Researcher: How does a nanobody grip a site where acidic side chains crowd around exposed hydrophobic ones? The target is [ribosomal protein bS18]-alanine N-acetyltransferase from Pseudomonadota.

Target: MTDLFKVLPMTAAHLDEVVRIEALSFYEPWSSASVESSLNKDGCFVAVDSSDTVVGYLIFSYIFDEGELLRIAVHPLHKRKGIASLLIRQMLNEAKARNIKHWFLEVRASNSPAIRIYEKFGFTVMGRRKSYYKGPHGKEDAITMHLNGS

Starting nanobody: QVQLQESGGGLVQAGGSLRLSCAASERSLTRYVIGWFRQGPGKEREFAAAIVGRRARTYYADSVKGRFTISRDNDKNTVYLQMNSLKPDDTAVYYCAASTSKDPSLVYIVGAYQYWGQGTQVTVSS

Computed backbone of the complex, before any changes:
């Protein structure tokens, strides 16, 4: 059976699964309260498999004509199946409805796989924030990236 | 809930300068419109300046344009208001405020801001 994934708006029913993926994916995971807060003020999507099990999610914010990718993760057992790209494409499709002309994100400098995905969507490096992220081996720089969709 | 705390107010002679700071509890201020408002004696709270977005687009009231500069340090979660060429009419309590409004036409509007600091007094003497 071929894995088929679809992207849905995130709802409160998805929160427990999202929080579990957060804990598996990040050194500093968002709290359940932080994810719940985003449901009512941010753009929130989940990716689900054919059984409607959450396998990934994305949270973005926007203000005026600027959007920012706040969070993206894919369940470790489902990586390299195009799920991150599916989520990013859904976020970028929101640009027309919300008049977003600029996208921004921050990513660990060492996260080459994520950076390559962002570059495929047209993001380019715009800056660097020294010692921004904590990790098990000390602090690490963030790379800031920008997509101009005007 | 974002919490805002102003500092840097004080007494200064006309023609002098002050820099106000607004420290925020939220990590990313680029998700808000951050504004400075002021309230002089017996007057209503009025817009002075705002900064919005990662590109740091700025807005100014005509009465302060050219004399005040709003800026932001995202690493410190702090917005600054550099006030130069101060006049006695600039005497006011200065408030830092934050808005989640998505409408640029509301940048100037007191009622569009949901989060407010406690204010810092600026007094400009002759």

Modeller: It has to cover the nonpolar surface without leaving buried charges unpaired. The target presents Ile63, Phe64 and Phe104 among Asp42, Asp65, Glu66 and Glu68. All structures and outcomes here are predictions, untested by experiment. Numbering runs sequentially along each chain and follows no antibody scheme.

Researcher: What happens with asparagine in place of the binder's Arg54 in CDR2, and glutamate in place of Pro104 in CDR3?

Modeller: The modelled interface improves, making this the best design so far. Asn54 keeps a backbone hydrogen bond to target Glu66 and contact with Phe104, but loses arginine's salt bridges to Glu68 and Glu106. Glu104 rests against target Phe64, as proline does. These contacts don't explain the gain.

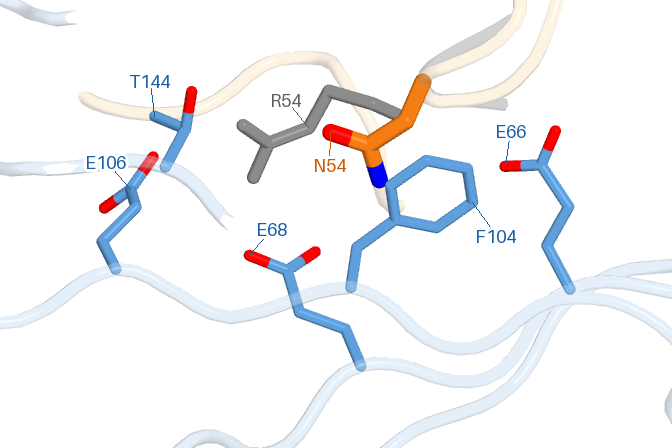
Asparagine in place of Arg54 near target Glu66, Glu68, Phe104 and Glu106, with the old side chain gray, the new orange and target residues blue. Throughout, dashed lines are the polar contacts of just the one model drawn; the description keeps to bonds found in a majority of the models.

Researcher: Building on that, what about prolines in place of Thr30 in CDR1 and Tyr59 in CDR2?

Modeller: Computed binding goes down sharply, and the binder cannot be placed reliably. Beforehand, Thr30 hydrogen-bonds to target Glu68 and Tyr59 grazes Phe64. Proline has no hydroxyl and restricts the backbone, so either mutation could be responsible.

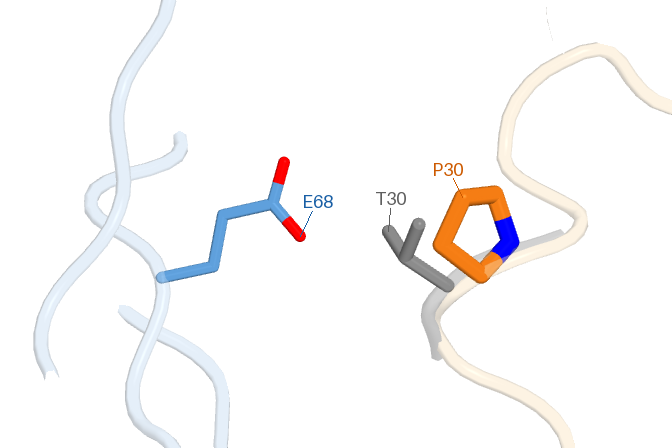
Proline in place of Thr30, overlaid on the earlier pose beside target Glu68.

Researcher: And proline in place of Arg55 in CDR2, with glycine in place of Val107 in CDR3?

Modeller: This candidate ranks far worse, with no dependable binding geometry. Arg55 normally forms a salt bridge with target Asp65, hydrogen-bonds to Glu66 and His102, and lies against Phe104, while Val107 covers target Phe64. The pair probably removes support from both patches.

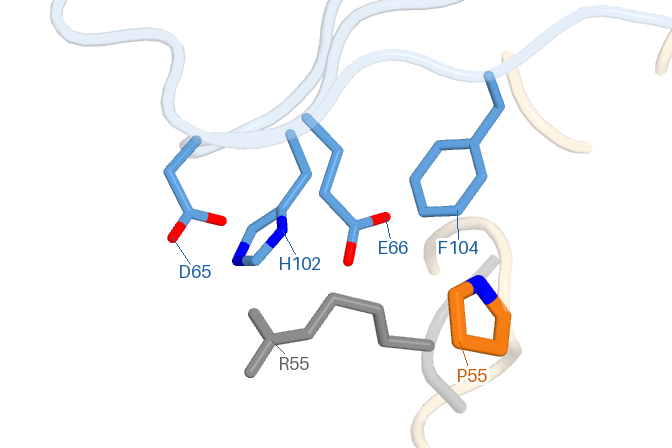
Proline in place of Arg55, with target Asp65, Glu66, His102 and Phe104.

Researcher: What about glutamine in place of Arg55, and tryptophan in place of Lys102 in CDR3?

Modeller: That is predicted to destabilize the complex, and the binder docks differently. Gln55 abandons arginine's partners for target Arg71, Tyr132 and Tyr133. Whereas Lys102 lies against target Tyr62 and hydrogen-bonds to its backbone, Trp102 meets Arg129, Lys130 and Tyr132. The new contacts apparently fail to compensate.

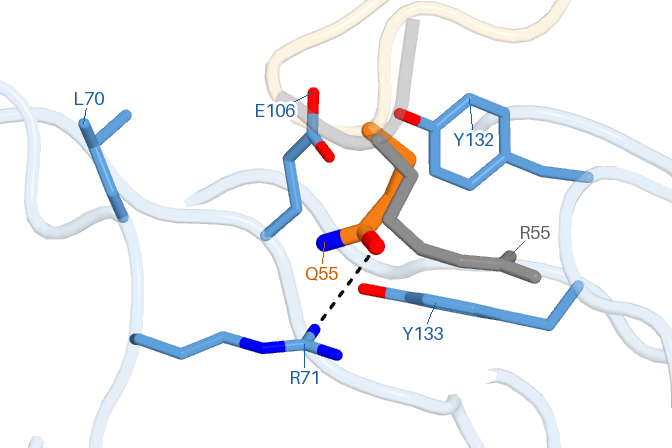
Glutamine in place of Arg55 near target Arg71, Tyr132 and Tyr133, with the old binder overlaid on the new pose.

Researcher: Within CDR2, how about leucine in place of Val52 and lysine in place of Gly53?

Modeller: The modelled interface deteriorates greatly, leaving the pose uncertain. Val52 nestles against target Ile63 and Phe64, and Gly53 just brushes Glu66. Larger side chains may not fit there, even with an attractive charge.

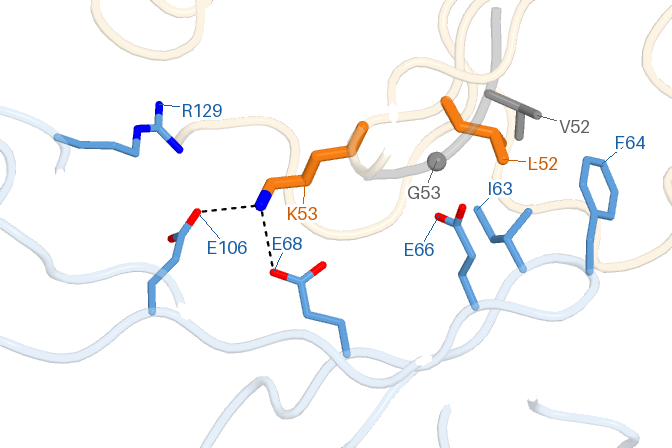
Leucine in place of Val52 and lysine in place of Gly53, near target Ile63, Phe64 and Glu66.

Researcher: And glutamate in place of Asn54, with serine in place of Arg55?

Modeller: These are predicted to be strongly deleterious, and no trustworthy pose emerges. Serine is probably too short to reach arginine's partners, while glutamate would bring negative charge to where Asn54 meets target Glu66.

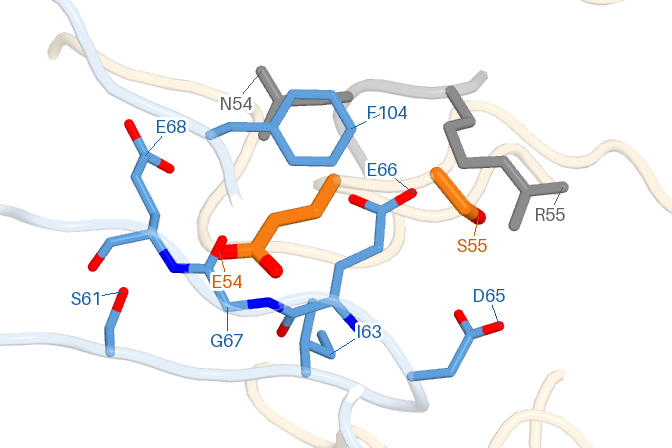
Glutamate in place of Asn54 and serine in place of Arg55, overlaid on the earlier pose near target Asp65, Glu66, Glu68 and Phe104.

Researcher: What of proline in place of Asn54, and arginine in place of Lys102?

Modeller: Computed binding goes down. Arg102 keeps the contacts with target Tyr62 and adds a hydrogen bond to the Lys41 backbone. Binder Glu26 and Arg57 gain salt bridges to target Lys41 and Glu66, respectively. However, Pro54, lacking an amide hydrogen, loses the backbone bond to Glu66, which may outweigh those gains.

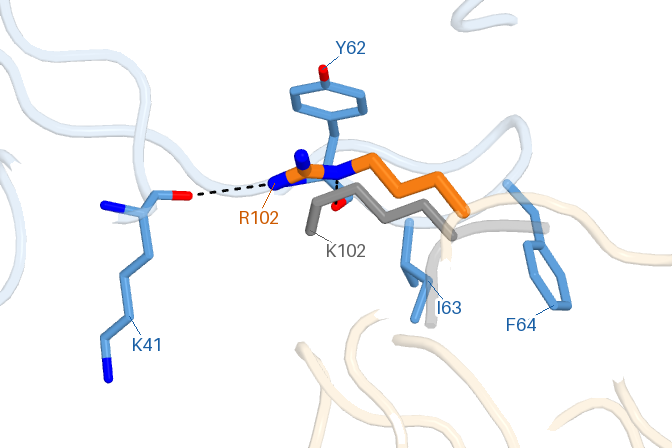
Arginine in place of Lys102, with target Lys41 and Tyr62.

Researcher: In CDR1, what about histidine in place of Thr30 and asparagine in place of Arg31?

Modeller: The candidate ranks worse. Both new residues hydrogen-bond to target Glu68, but Arg31's salt bridge to Asp42 and contact with Leu70 disappear, and binder Arg55 slips off target Phe104. Removing a positive charge near target Lys41 seems insufficient compensation.

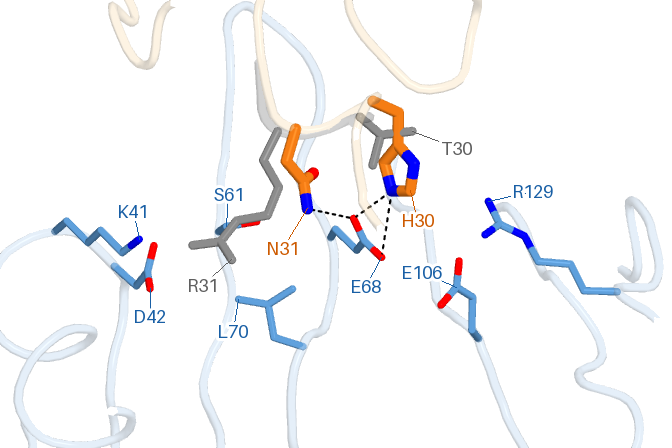
Histidine in place of Thr30 and asparagine in place of Arg31, near target Lys41, Asp42, Glu68 and Leu70.

Researcher: And aspartate in place of Arg57, with asparagine in place of Tyr59, both in CDR2?

Modeller: Computed binding falls steeply, without a credible docking position. In the best design so far, Arg57 pairs with target Asp65, whereas Tyr59 only skims Phe64. Reversing that charge is the likelier cause, though the mutations aren't separated.

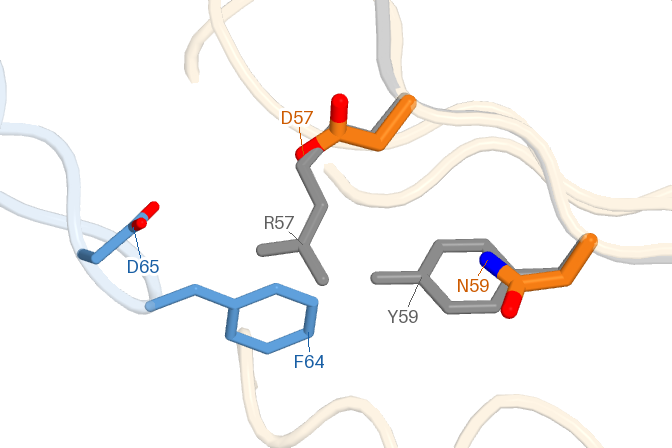
Aspartate in place of Arg57 and asparagine in place of Tyr59, overlaid on the earlier pose beside target Phe64 and Asp65.

Researcher: How about serine in place of Arg55, and leucine in place of Lys102?

Modeller: They are predicted to destabilize the complex severely, and its arrangement is unresolved. Both remove positive charge facing an acidic site, presumably sacrificing the salt bridge to target Asp65 and the hydrogen bond to Tyr62.

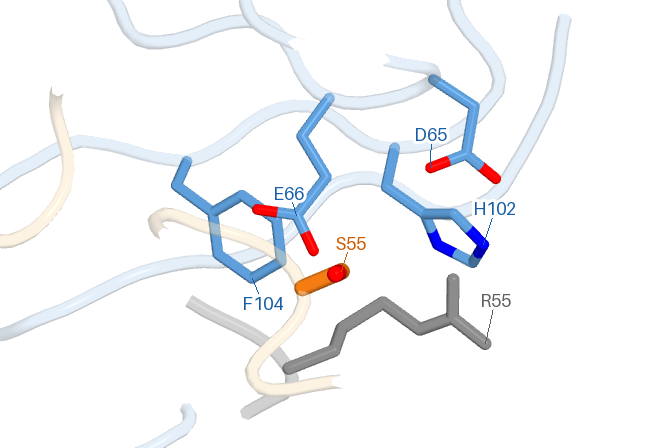
Serine in place of Arg55, overlaid on the earlier pose with target Asp65, Glu66, His102 and Phe104.

Researcher: What about arginine in place of Lys102, with asparagine in place of Gln114, also in CDR3?

Modeller: This pair is predicted to be beneficial and is carried forward. Arg102 retains lysine's contacts, adding a salt bridge to target Asp42 and hydrogen bonds to Tyr62 and the Lys41 backbone. Neither residue at binder position 114 makes lasting contact. Arginine's broad guanidinium group, able to serve several partners, plausibly explains the gain.

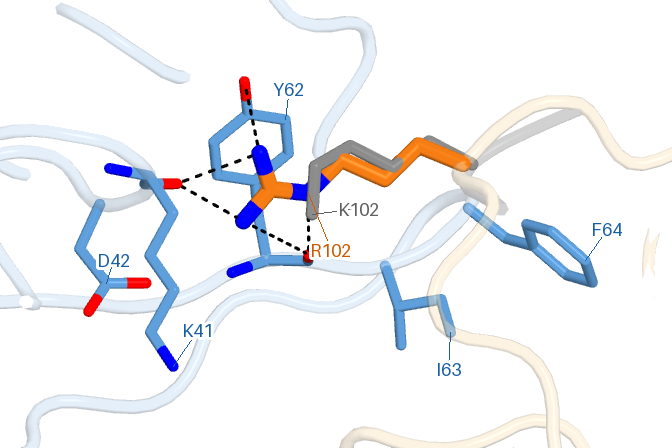
Arginine in place of Lys102, with target Lys41, Asp42 and Tyr62.

Researcher: And isoleucine in place of Leu29 in CDR1, with histidine in place of Thr30?

Modeller: Computed binding goes up, so both join the best design so far. His30 keeps threonine's hydrogen bond to target Glu68 and also presses against that residue, while binder Arg31 gains a salt bridge to it. Position 29 has no steady target contact either way, but might help shape the loop.

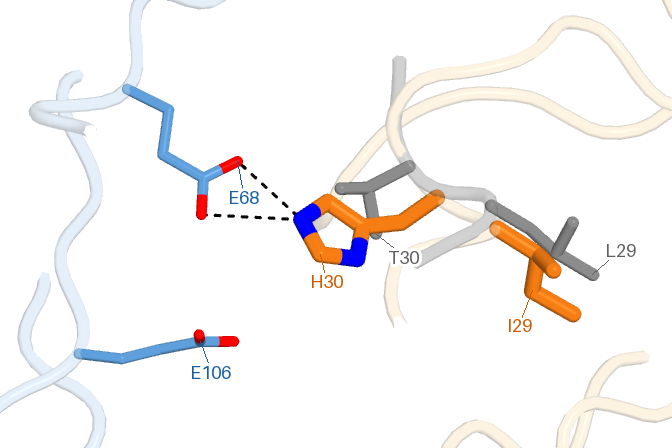
Isoleucine in place of Leu29 and histidine in place of Thr30, near target Glu68 and Glu106.

Researcher: What of tyrosine in place of Ser28 in CDR1, and lysine in place of Arg102?

Modeller: The modelled interface deteriorates. Tyr28 stacks against and hydrogen-bonds to target Tyr132, which serine scarcely reaches. But Lys102 gives up target Lys41, Asp42, Ile63 and one hydrogen bond to Tyr62, probably the greater loss.

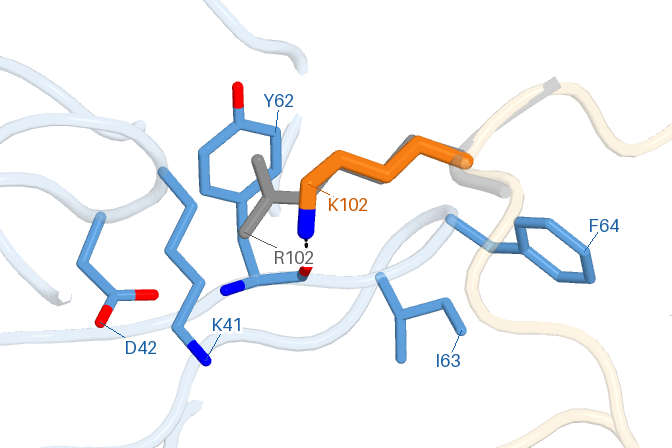
Lysine in place of Arg102, with target Lys41, Asp42, Tyr62 and Ile63.

Researcher: How about serine in place of His30, and proline in place of Asn54?

Modeller: That ranks far worse. Ser30 keeps only the hydrogen bond to target Glu68. Pro54 touches Glu66, Glu68 and Phe104 but again loses the backbone bond. Binder Arg31 trades target Glu68 and Leu70 for Asp42, near the like-charged Lys41, and binder Arg27 loses its hydrogen bond to target Tyr132. A new salt bridge from binder Glu26 to Lys41 apparently cannot offset this.

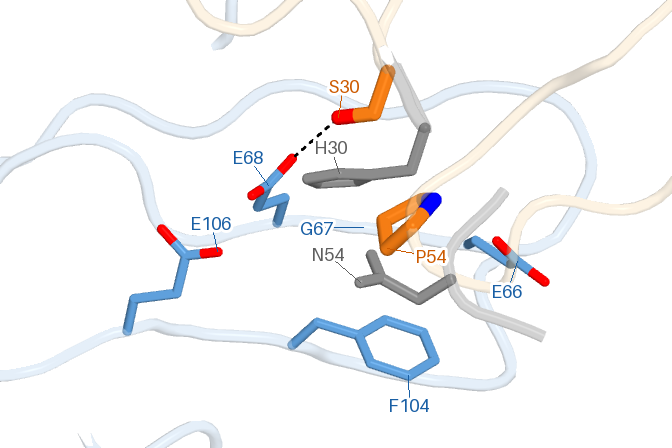
Serine in place of His30 and proline in place of Asn54, near target Glu66, Glu68 and Phe104.

Researcher: And proline in place of Arg31, with phenylalanine in place of Asp103 in CDR3?

Modeller: The pair is predicted to be highly deleterious, with no reliable placement. Proline cannot reproduce Arg31's salt bridge to target Glu68 and probably forfeits Leu70 too. Asp103 hardly meets target Phe64, so phenylalanine's contribution is unclear.

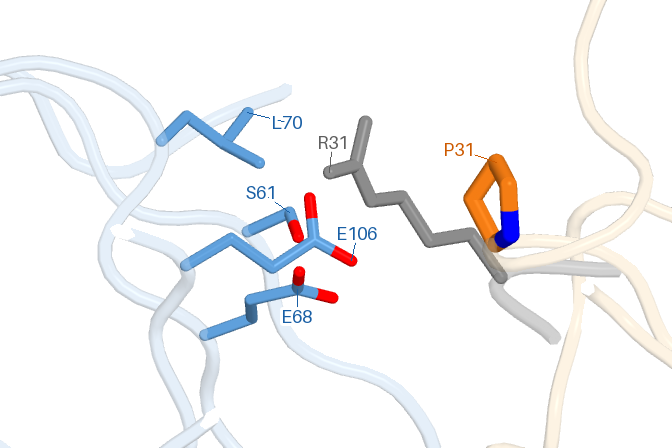
Proline in place of Arg31, overlaid on the earlier pose near target Glu68 and Leu70.

Researcher: Which design is best overall?

Modeller: The one carrying Ile29, His30, Asn54, Arg102, Glu104 and Asn114. It ranks far better than the start, with a confidently predicted interface.

Final nanobody: QVQLQESGGGLVQAGGSLRLSCAASERSIHRYVIGWFRQGPGKEREFAAAIVGNRARTYYADSVKGRFTISRDNDKNTVYLQMNSLKPDDTAVYYCAASTSRDESLVYIVGAYNYWGQGTQVTVSS

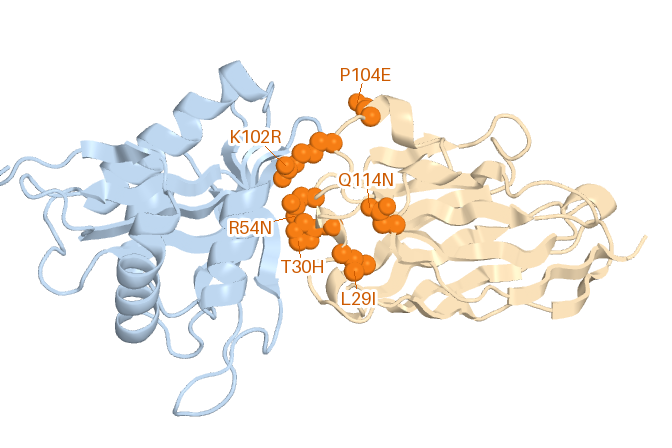
The final complex, with the target pale blue, the binder pale orange and side chains that differ from the start as orange spheres.

Researcher: So what does this target want from a binder?

Modeller: The predictions favor arginines facing its acids: binder position 31 at Glu68, 55 and 57 at Asp65, and 102 at Asp42 and Tyr62. They also favor histidine at 30 against target Glu68, and a residue such as asparagine at 54 that preserves the backbone bond to Glu66. Compact valines at 33, 52 and 107 cover target Phe64, while binder Arg27 and Asp75 engage target Tyr132 and Arg129.

They disfavor prolines at 30, 31, 54 or 55, acids at 54 or 57, extra bulk at 52 and 53, and replacing Arg55. Because the mutations come in pairs, each single-position preference remains an inference.